The target is the archaeal nascent polypeptide-associated complex protein.

Target sequence: MLGRKMSPRALARTLKRMGITVKEIPDATEVTIRTGTEIIVIEEPKIQVMKMQGEEIFQITGKTVRKPLVVEERIEIPDEDVKLVAEQVGCSLEEAEKALIESKGDIAEAIIRLRAEKK

Starting minibinder: SEELLEFLYGLKSERYVPTPGGTVVRVYVFENPETGKEVFFLFPMDGESFDLDDLPPEQREIIALFALFIRAFLESDDPEEFFKILIEEMNQ

Predicted structure:
């Protein structure tokens, strides 16, 4: 009747009557949701888990940051990394850059690959 | 409970997130357009969208209870205190 806003105690009593438990996940630092169009990062999240007959439903709130999807194929190779690989192997900058592209930016893999080629 | 369901459906937006294992997680985002507060509501199992006309009666009551929970966060002046008190009472 006077149900425009329900107090937290009244809501808790209703949930208990329905056999629903509510717990909080302590000390969570972030939640990341990867969708087909964006990445949603929820920082300093407050996470409540509502459980009824073996089903768990998560309610998450916090500071939301939305980022565009980043495709690995579009990773740029930093000049610093090219230089590092070239110095470690003793090869040209072009050879180092090519190896880094083939290794998807993985410096250790690029060095190993170049060294194997060199004998 | 019908009033609460109408409140929920008026604020809802939906996202569907497939997992690498082929399971689909439903992510509902509920936003208060006046304050910009958002609540993310995750169903970590295969489920159906919220549609009042297609749900069995017992599921409507469960969804109505979750709508109360979401509404409390979106409309509370101090949602952290609200849920602190709620959880303390749940543990009594």
């Amino acid at each position: 009747m006077l149900g425009r806003k329900m107090s937290p105690r009244a809501l808790a009593r209703t949930l208990k009557r329905m056999g629903i438990t509510v717990k909080e996940i302590p000390d969570a630092t972030e939640v990341t949701i990867r969708t087909g169009t964006e990445i949603i990062v929820i920082e300093e999240p407050k996470i409540q888990v509502m459980k009824m007959q073996g089903e768990e439903i998560f309610q998450i709130t916090g500071k939301t940051v939305r980022k565009p999807l980043v495709v690995e194929e579009r990773i740029e190779i930093p000049d610093e990394d090219v230089k590092l690989v070239a110095e470690q192997v003793g090869c040209s900058l072009e050879e180092a850059e090519k190896a880094l592209i083939e290794s998807k930016g993985d410096i250790a893999e690029a060095i190993i690959r170049l060294r194997a080629e060199k004998k | 409970s019908e009033e609460l369901l109408e409140f929920l459906y008026g604020l809802k937006s939906e996202r569907y997130v497939p997992t690498p294992g082929g399971t689909v997680v439903r992510v509902y985002v509920f936003e208060n357009p006046e304050t910009g507060k958002e609540v993310f509501f995750l169903f970590p199992m295969d489920g159906e969208s919220f549609d009042l006309d297609d749900l069995p009666p017992e599921q409507r009551e469960i969804i109505a209870l979750f709508a109360l929970f979401i509404r409390a966060f979106l409309e509370s002046d101090d949602p952290e205190e609200f849920f602190k008190i709620l959880i303390e009472e749940m543990n009594q």

All structures and outcomes here are computed predictions, and none has been checked by experiment.

Trial 1 gives the binder serine in place of Glu38, tyrosine in place of Phe66, leucine in place of Ile70 and isoleucine in place of Arg71. It is predicted to bind more weakly than the template, the running best design, which for now is the starting one. No reliable bound arrangement emerges. Serine cannot keep the third strand's salt bridge to target Arg66, but the other replacements, all in the second helix, could also be responsible.

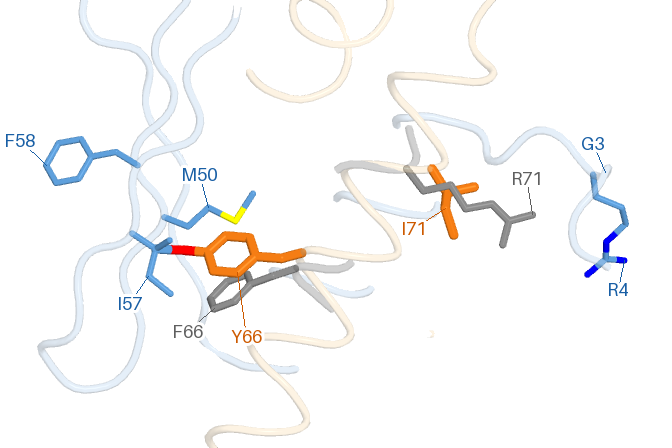
Tyrosine in place of Phe66 and isoleucine in place of Arg71 near target Arg4, Met50 and Ile57, with old side chains gray, new ones orange and target residues blue. Here and below, any dashes link polar atoms that lie close in one sampled model; a bond that most other predictions lack is treated as absent in the text.

Trial 2 puts tyrosine in place of Leu42, methionine in place of Phe66, leucine in place of Phe73 and tyrosine in place of Phe83. These are expected to hurt, and the binder's position becomes uncertain. In the template, Leu42 of the third strand forms a backbone hydrogen bond with target Phe58 and rests against it and Ile60, where a ring may not fit.

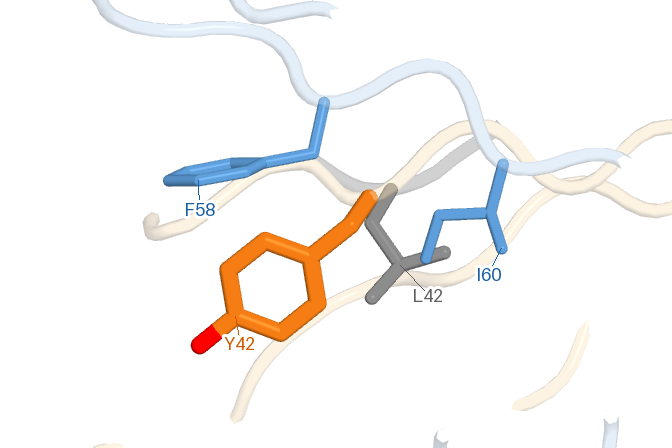
Tyrosine in place of Leu42, with target Phe58 and Ile60.

With glutamate in place of Phe40 and tyrosine in place of Leu86, trial 3 is a poorer predicted binder. It has no dependable placement. Phe40, on the third strand, normally lies among target Ile33, Ile40, Ile42, Ile60 and Thr64, an unpromising setting for a charge. Third-helix Leu86 meets target Pro8, Leu11 and Ala12, so either replacement could disturb hydrophobic packing.

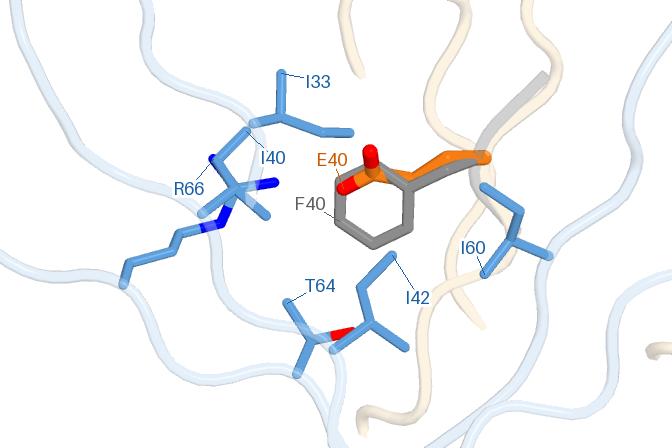
Glutamate in place of Phe40, among target Ile33, Ile40, Ile42 and Ile60.

Trial 4 combines isoleucine in place of Arg71, lysine in place of Leu86 and histidine in place of Glu89. The modelled interaction gets weaker, with no convincing complex. Lysine brings a charge to Leu86's nonpolar site, while histidine removes an acid beside target Arg9. Both are plausible causes.

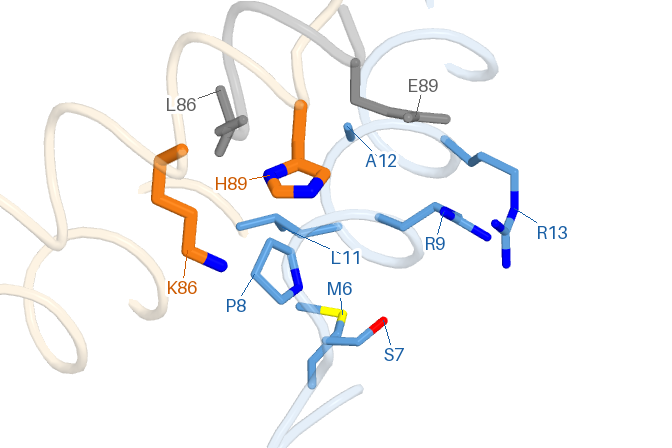
Lysine in place of Leu86 and histidine in place of Glu89, near target Pro8, Arg9, Leu11 and Ala12.

Trial 5 tests tyrosine in place of Leu42 alone, which is expected to reduce affinity. This replacement suffices to unsettle the complex and could account for trial 2. The bulky, polar-tipped ring probably crowds target Phe58 and Ile60 where the backbones pair.

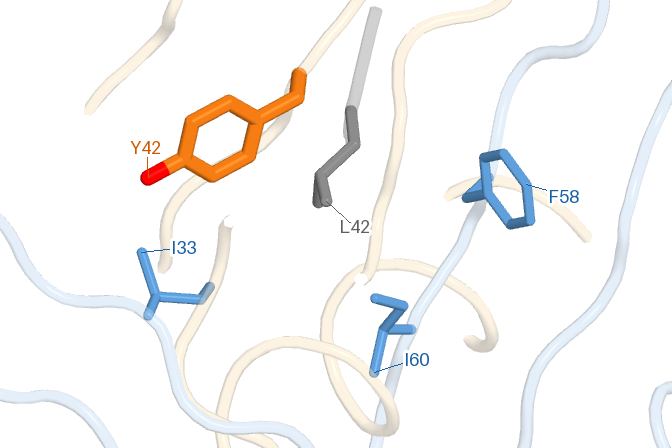
Tyrosine in place of Leu42, overlaid on the template's pose with target Ile33, Phe58 and Ile60.

In trial 6, lysine in place of Phe40 is predicted to weaken binding. Again the binder cannot be placed reliably. Together with trial 3, this suggests that the target's isoleucine cluster needs a hydrophobic partner and suits neither charge.

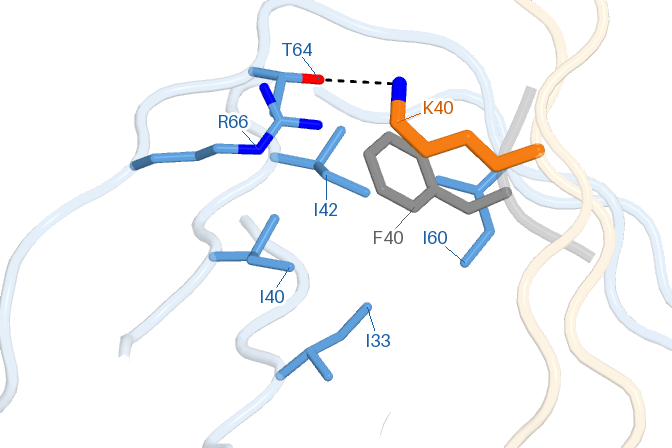
Lysine in place of Phe40, with target Ile33, Ile40, Ile42 and Ile60.

Trial 7 has proline in place of Phe43, valine in place of Leu86, asparagine in place of Glu89 and methionine in place of Gln92. Weaker binding is predicted, and the docking is unresolved. Proline may distort the third strand where Phe43 meets target Ile57. The other replacements alter the binder's C-terminal end, which lies along the target's helix from Pro8 to Lys16.

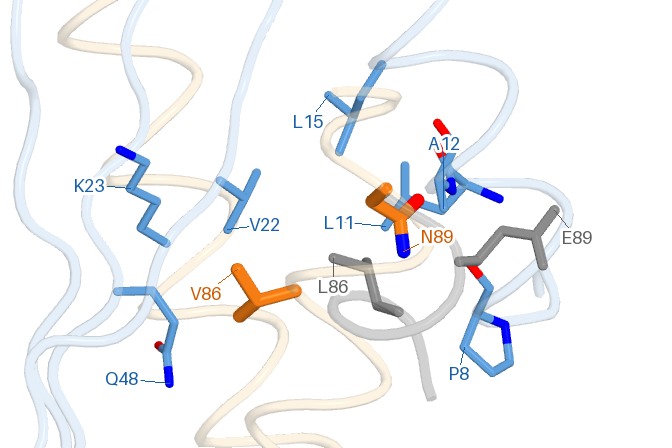
Valine in place of Leu86 and asparagine in place of Glu89, overlaid on the template's pose near target Pro8, Leu11 and Ala12.

Tyrosine in place of Phe66, alone in trial 8, leaves predicted affinity about the same. The ring still lies against target Met50 and Ile57, although binder Pro44 loses touch with target Glu56. The hydroxyl seems tolerated, so it alone does not explain trial 1. The template is unchanged.

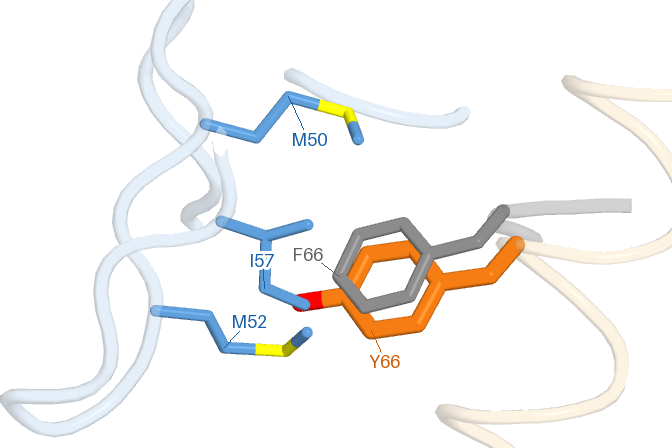
Tyrosine in place of Phe66, with target Met50, Met52 and Ile57.

Trial 9 uses phenylalanine in place of Leu42, isoleucine in place of Phe73 and asparagine in place of Phe82. The result is a poorer predicted binder, lacking a trustworthy pose. Another ring at 42 fits the crowding explanation, but the design also gives up the helix-borne rings that meet target Thr61 and target Ser7, Pro8 and Leu11.

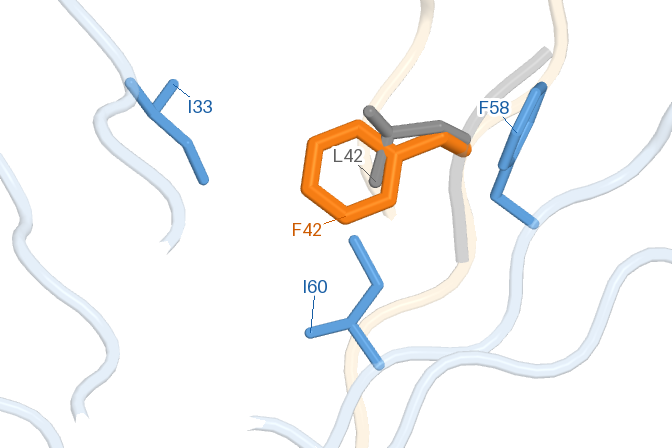
Phenylalanine in place of Leu42, with target Ile33, Phe58 and Ile60.

Trial 10, with glutamate in place of Ile85, is predicted to bind more tightly and becomes the template. This third-helix position keeps its contact with target Pro8 but loses Arg9, and binder Glu89 leaves target Ala12. The contacts do not explain the gain, though an acid may suit the arginine-bearing helix opposite.

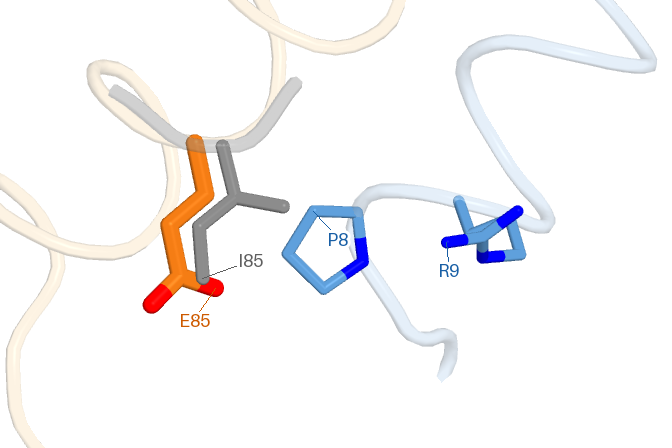
Glutamate in place of Ile85, with target Pro8 and Arg9.

Trial 11 introduces methionine in place of Val39, leucine in place of Phe41, aspartate in place of Leu65 and alanine in place of Phe73. The set is expected to hurt. On the third strand, Met39 retains target Gln59 and Thr61, while Leu41 trades target Met50 and Gln59 for Ile57. On the second helix, Asp65 keeps target Met18 but loses Leu15, and Ala73 no longer reaches target Thr61. Thinner hydrophobic packing is a likely cause.

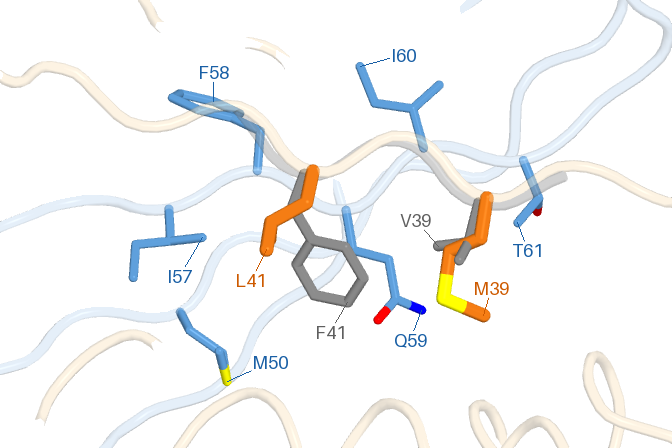
Leucine in place of Phe41 and methionine in place of Val39, with target Met50, Ile57, Gln59 and Thr61.

With alanine in place of Val39 in trial 12, the modelled interaction gets weaker. Valine rests on target Gln59 and Thr61, whereas alanine only grazes Ile60 and Thr61. Binder Arg15 also loses its packing against target Glu38. A methyl group appears too small here, and alanine favors strands less than valine does.

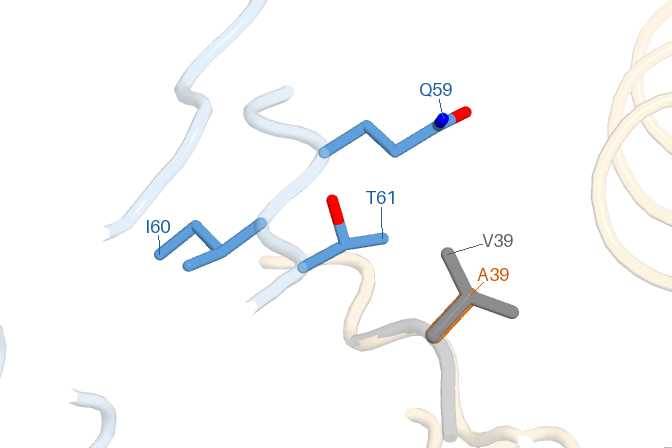
Alanine in place of Val39, with target Gln59, Ile60 and Thr61.

Trial 13 pairs tyrosine in place of Arg15 with proline in place of Glu61. This is expected to enhance affinity, and both enter the template. On the first strand, tyrosine exchanges a salt bridge with target Glu38 for a hydrogen bond and adds packing against target Thr35 and Ile40. Second-helix Pro61 only brushes target Met18, and binder Glu89 loses a salt bridge to target Arg9. Tyrosine seems the likelier contributor, but it is not tested alone.

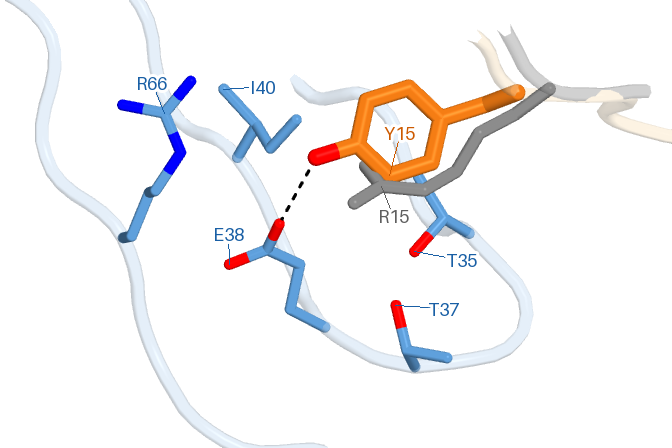
Tyrosine in place of Arg15, with target Thr35, Glu38 and Ile40.

Trial 14 carries alanine in place of Leu11, isoleucine in place of Val17, isoleucine in place of Phe69 and leucine in place of Met90. Predicted binding hardly changes, so the template stays. Loop position 11 has no lasting contact either way, and first-strand Ile17 loosens its hold on target Thr35. In the helices, Ile69 keeps target Leu15 and Met50 while losing Leu11 and Gln59, and Leu90 keeps methionine's partners except target Thr21. Retaining the main hydrophobic contacts may be enough.

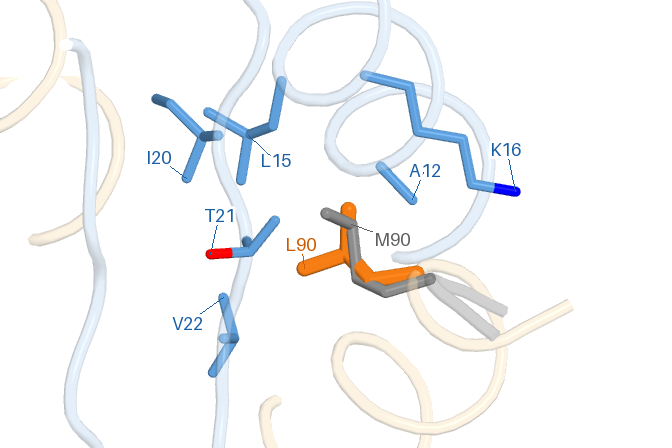
Leucine in place of Met90, with target Ala12, Leu15, Lys16 and Val22.

Leucine in place of Val39, alanine in place of Leu42 and valine in place of Leu65 make trial 15 a better predicted binder, and the new template. Leu39 keeps target Gln59 but not Thr61. Ala42 gives up side-chain packing yet preserves the backbone bond to target Phe58, and Val65 shifts from target Met18 to Ile20. Binder Pro61 gains target Met52, and binder Glu89 regains its salt bridge. Smaller side chains may let the surfaces settle together, though no single replacement can be credited.

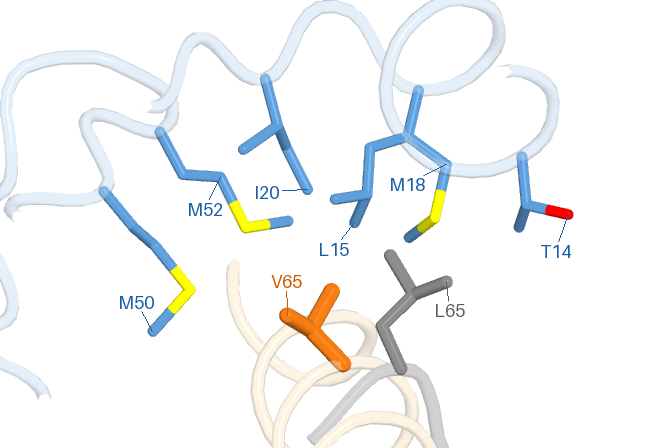
Valine in place of Leu65, with target Leu15, Met18 and Ile20.

Trial 16 brings tyrosine in place of Glu38, histidine in place of Pro44, leucine in place of Phe69 and tryptophan in place of Phe82. It is predicted to bind far more weakly. Tyr38 forfeits the salt bridge to target Arg66 and a hydrogen bond to target Thr64. Leu69 retains only target Met50, Trp82 loses target Met6, and His44 makes little contact at the third strand's end. The losses probably add up.

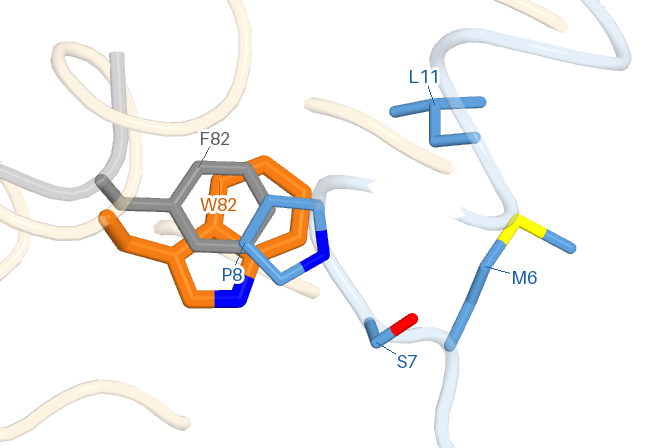
Tryptophan in place of Phe82, with target Met6, Ser7, Pro8 and Leu11.

Trial 17 has lysine in place of Leu8, tryptophan in place of Phe43, threonine in place of Ser49 and valine in place of Ile62. The modelled interaction gets stronger, and the template takes all four. Trp43 stays against target Ile57 and adds a hydrogen bond to target Glu55, which phenylalanine's ring cannot donate. Second-helix Val62 touches target Met52 as well as Ile57. These may underlie the gain, since Lys8 in the first helix and Thr49 in the fourth strand make no persistent target contact.

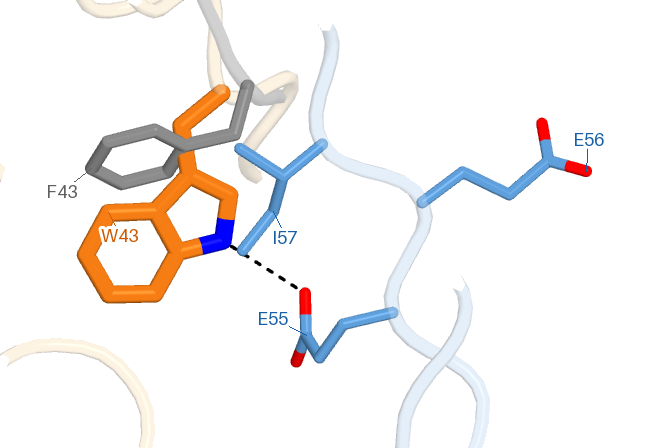
Tryptophan in place of Phe43, with target Glu55, Glu56 and Ile57.

In trial 18, aspartate in place of Arg60 and leucine in place of Glu75 are expected to reduce affinity greatly. Both sit in the second helix, with position 60 clear of the target. Leu75 lies against target Gly3 and Arg4, and the backbone hydrogen bond with target Lys5 disappears. Binder Leu39, Phe41 and Trp43 lose their links to target Gln59, Met50 and Glu55 respectively, suggesting a wider shift that either replacement could cause.

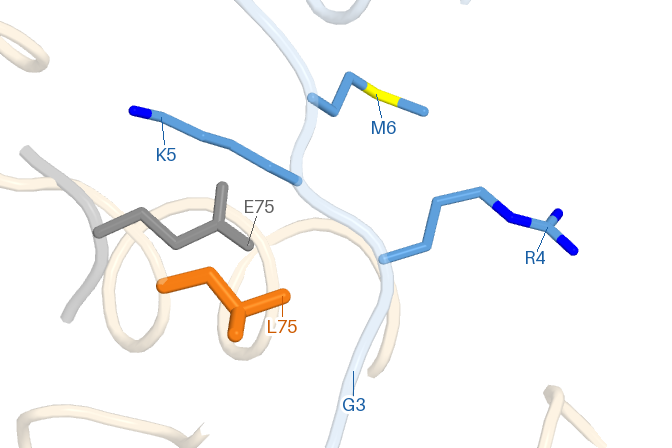
Leucine in place of Glu75, with target Gly3, Arg4, Lys5 and Met6.

The best design comes from trial 17. Its interface is confidently modelled, and it is predicted to bind far more tightly than the starting minibinder.

Final sequence: SEELLEFKYGLKSEYYVPTPGGTVVRVYVFENPETGKELFFAWPMDGETFDLDDLPPEQRPVIAVFALFIRAFLESDDPEEFFKELIEEMNQ

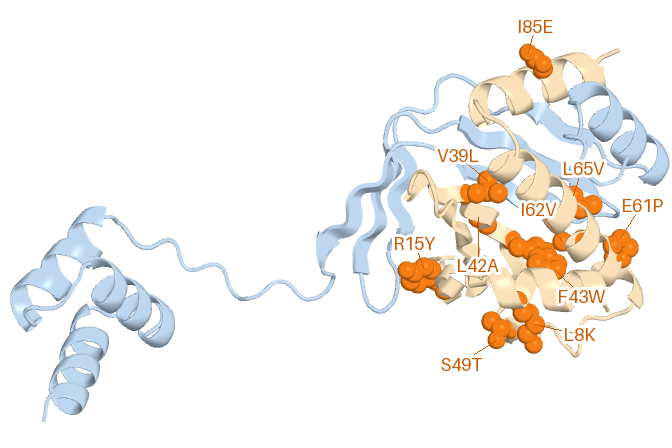
The final complex, with the target pale blue, the binder pale orange and side chains that differ from the start as orange spheres.

The predictions favor a binder whose third strand pairs with target Phe58 and Ile60. Along that strand, they favor phenylalanine at 40 in the target's isoleucine cluster, valine or leucine at 39, and alanine or leucine at 42. At the edges, the preferred designs have binder Glu38 facing target Arg66, binder Tyr15 bonding to target Glu38 and binder Trp43 bonding to target Glu55, although these are never tested singly.

On the binder's helices, the models favor hydrophobic side chains at 62, 65, 66, 69, 82, 86 and 90, covering the target's Leu11, Leu15, Met50, Met52 and Ile57, with glutamate at 85 beside its basic helix. The clearest things to avoid are lysine at 40, tyrosine at 42 and alanine at 39. Grouped replacements also caution against glutamate at 40, phenylalanine at 42, charges at 65 or 86, and removing Glu38 or Glu75.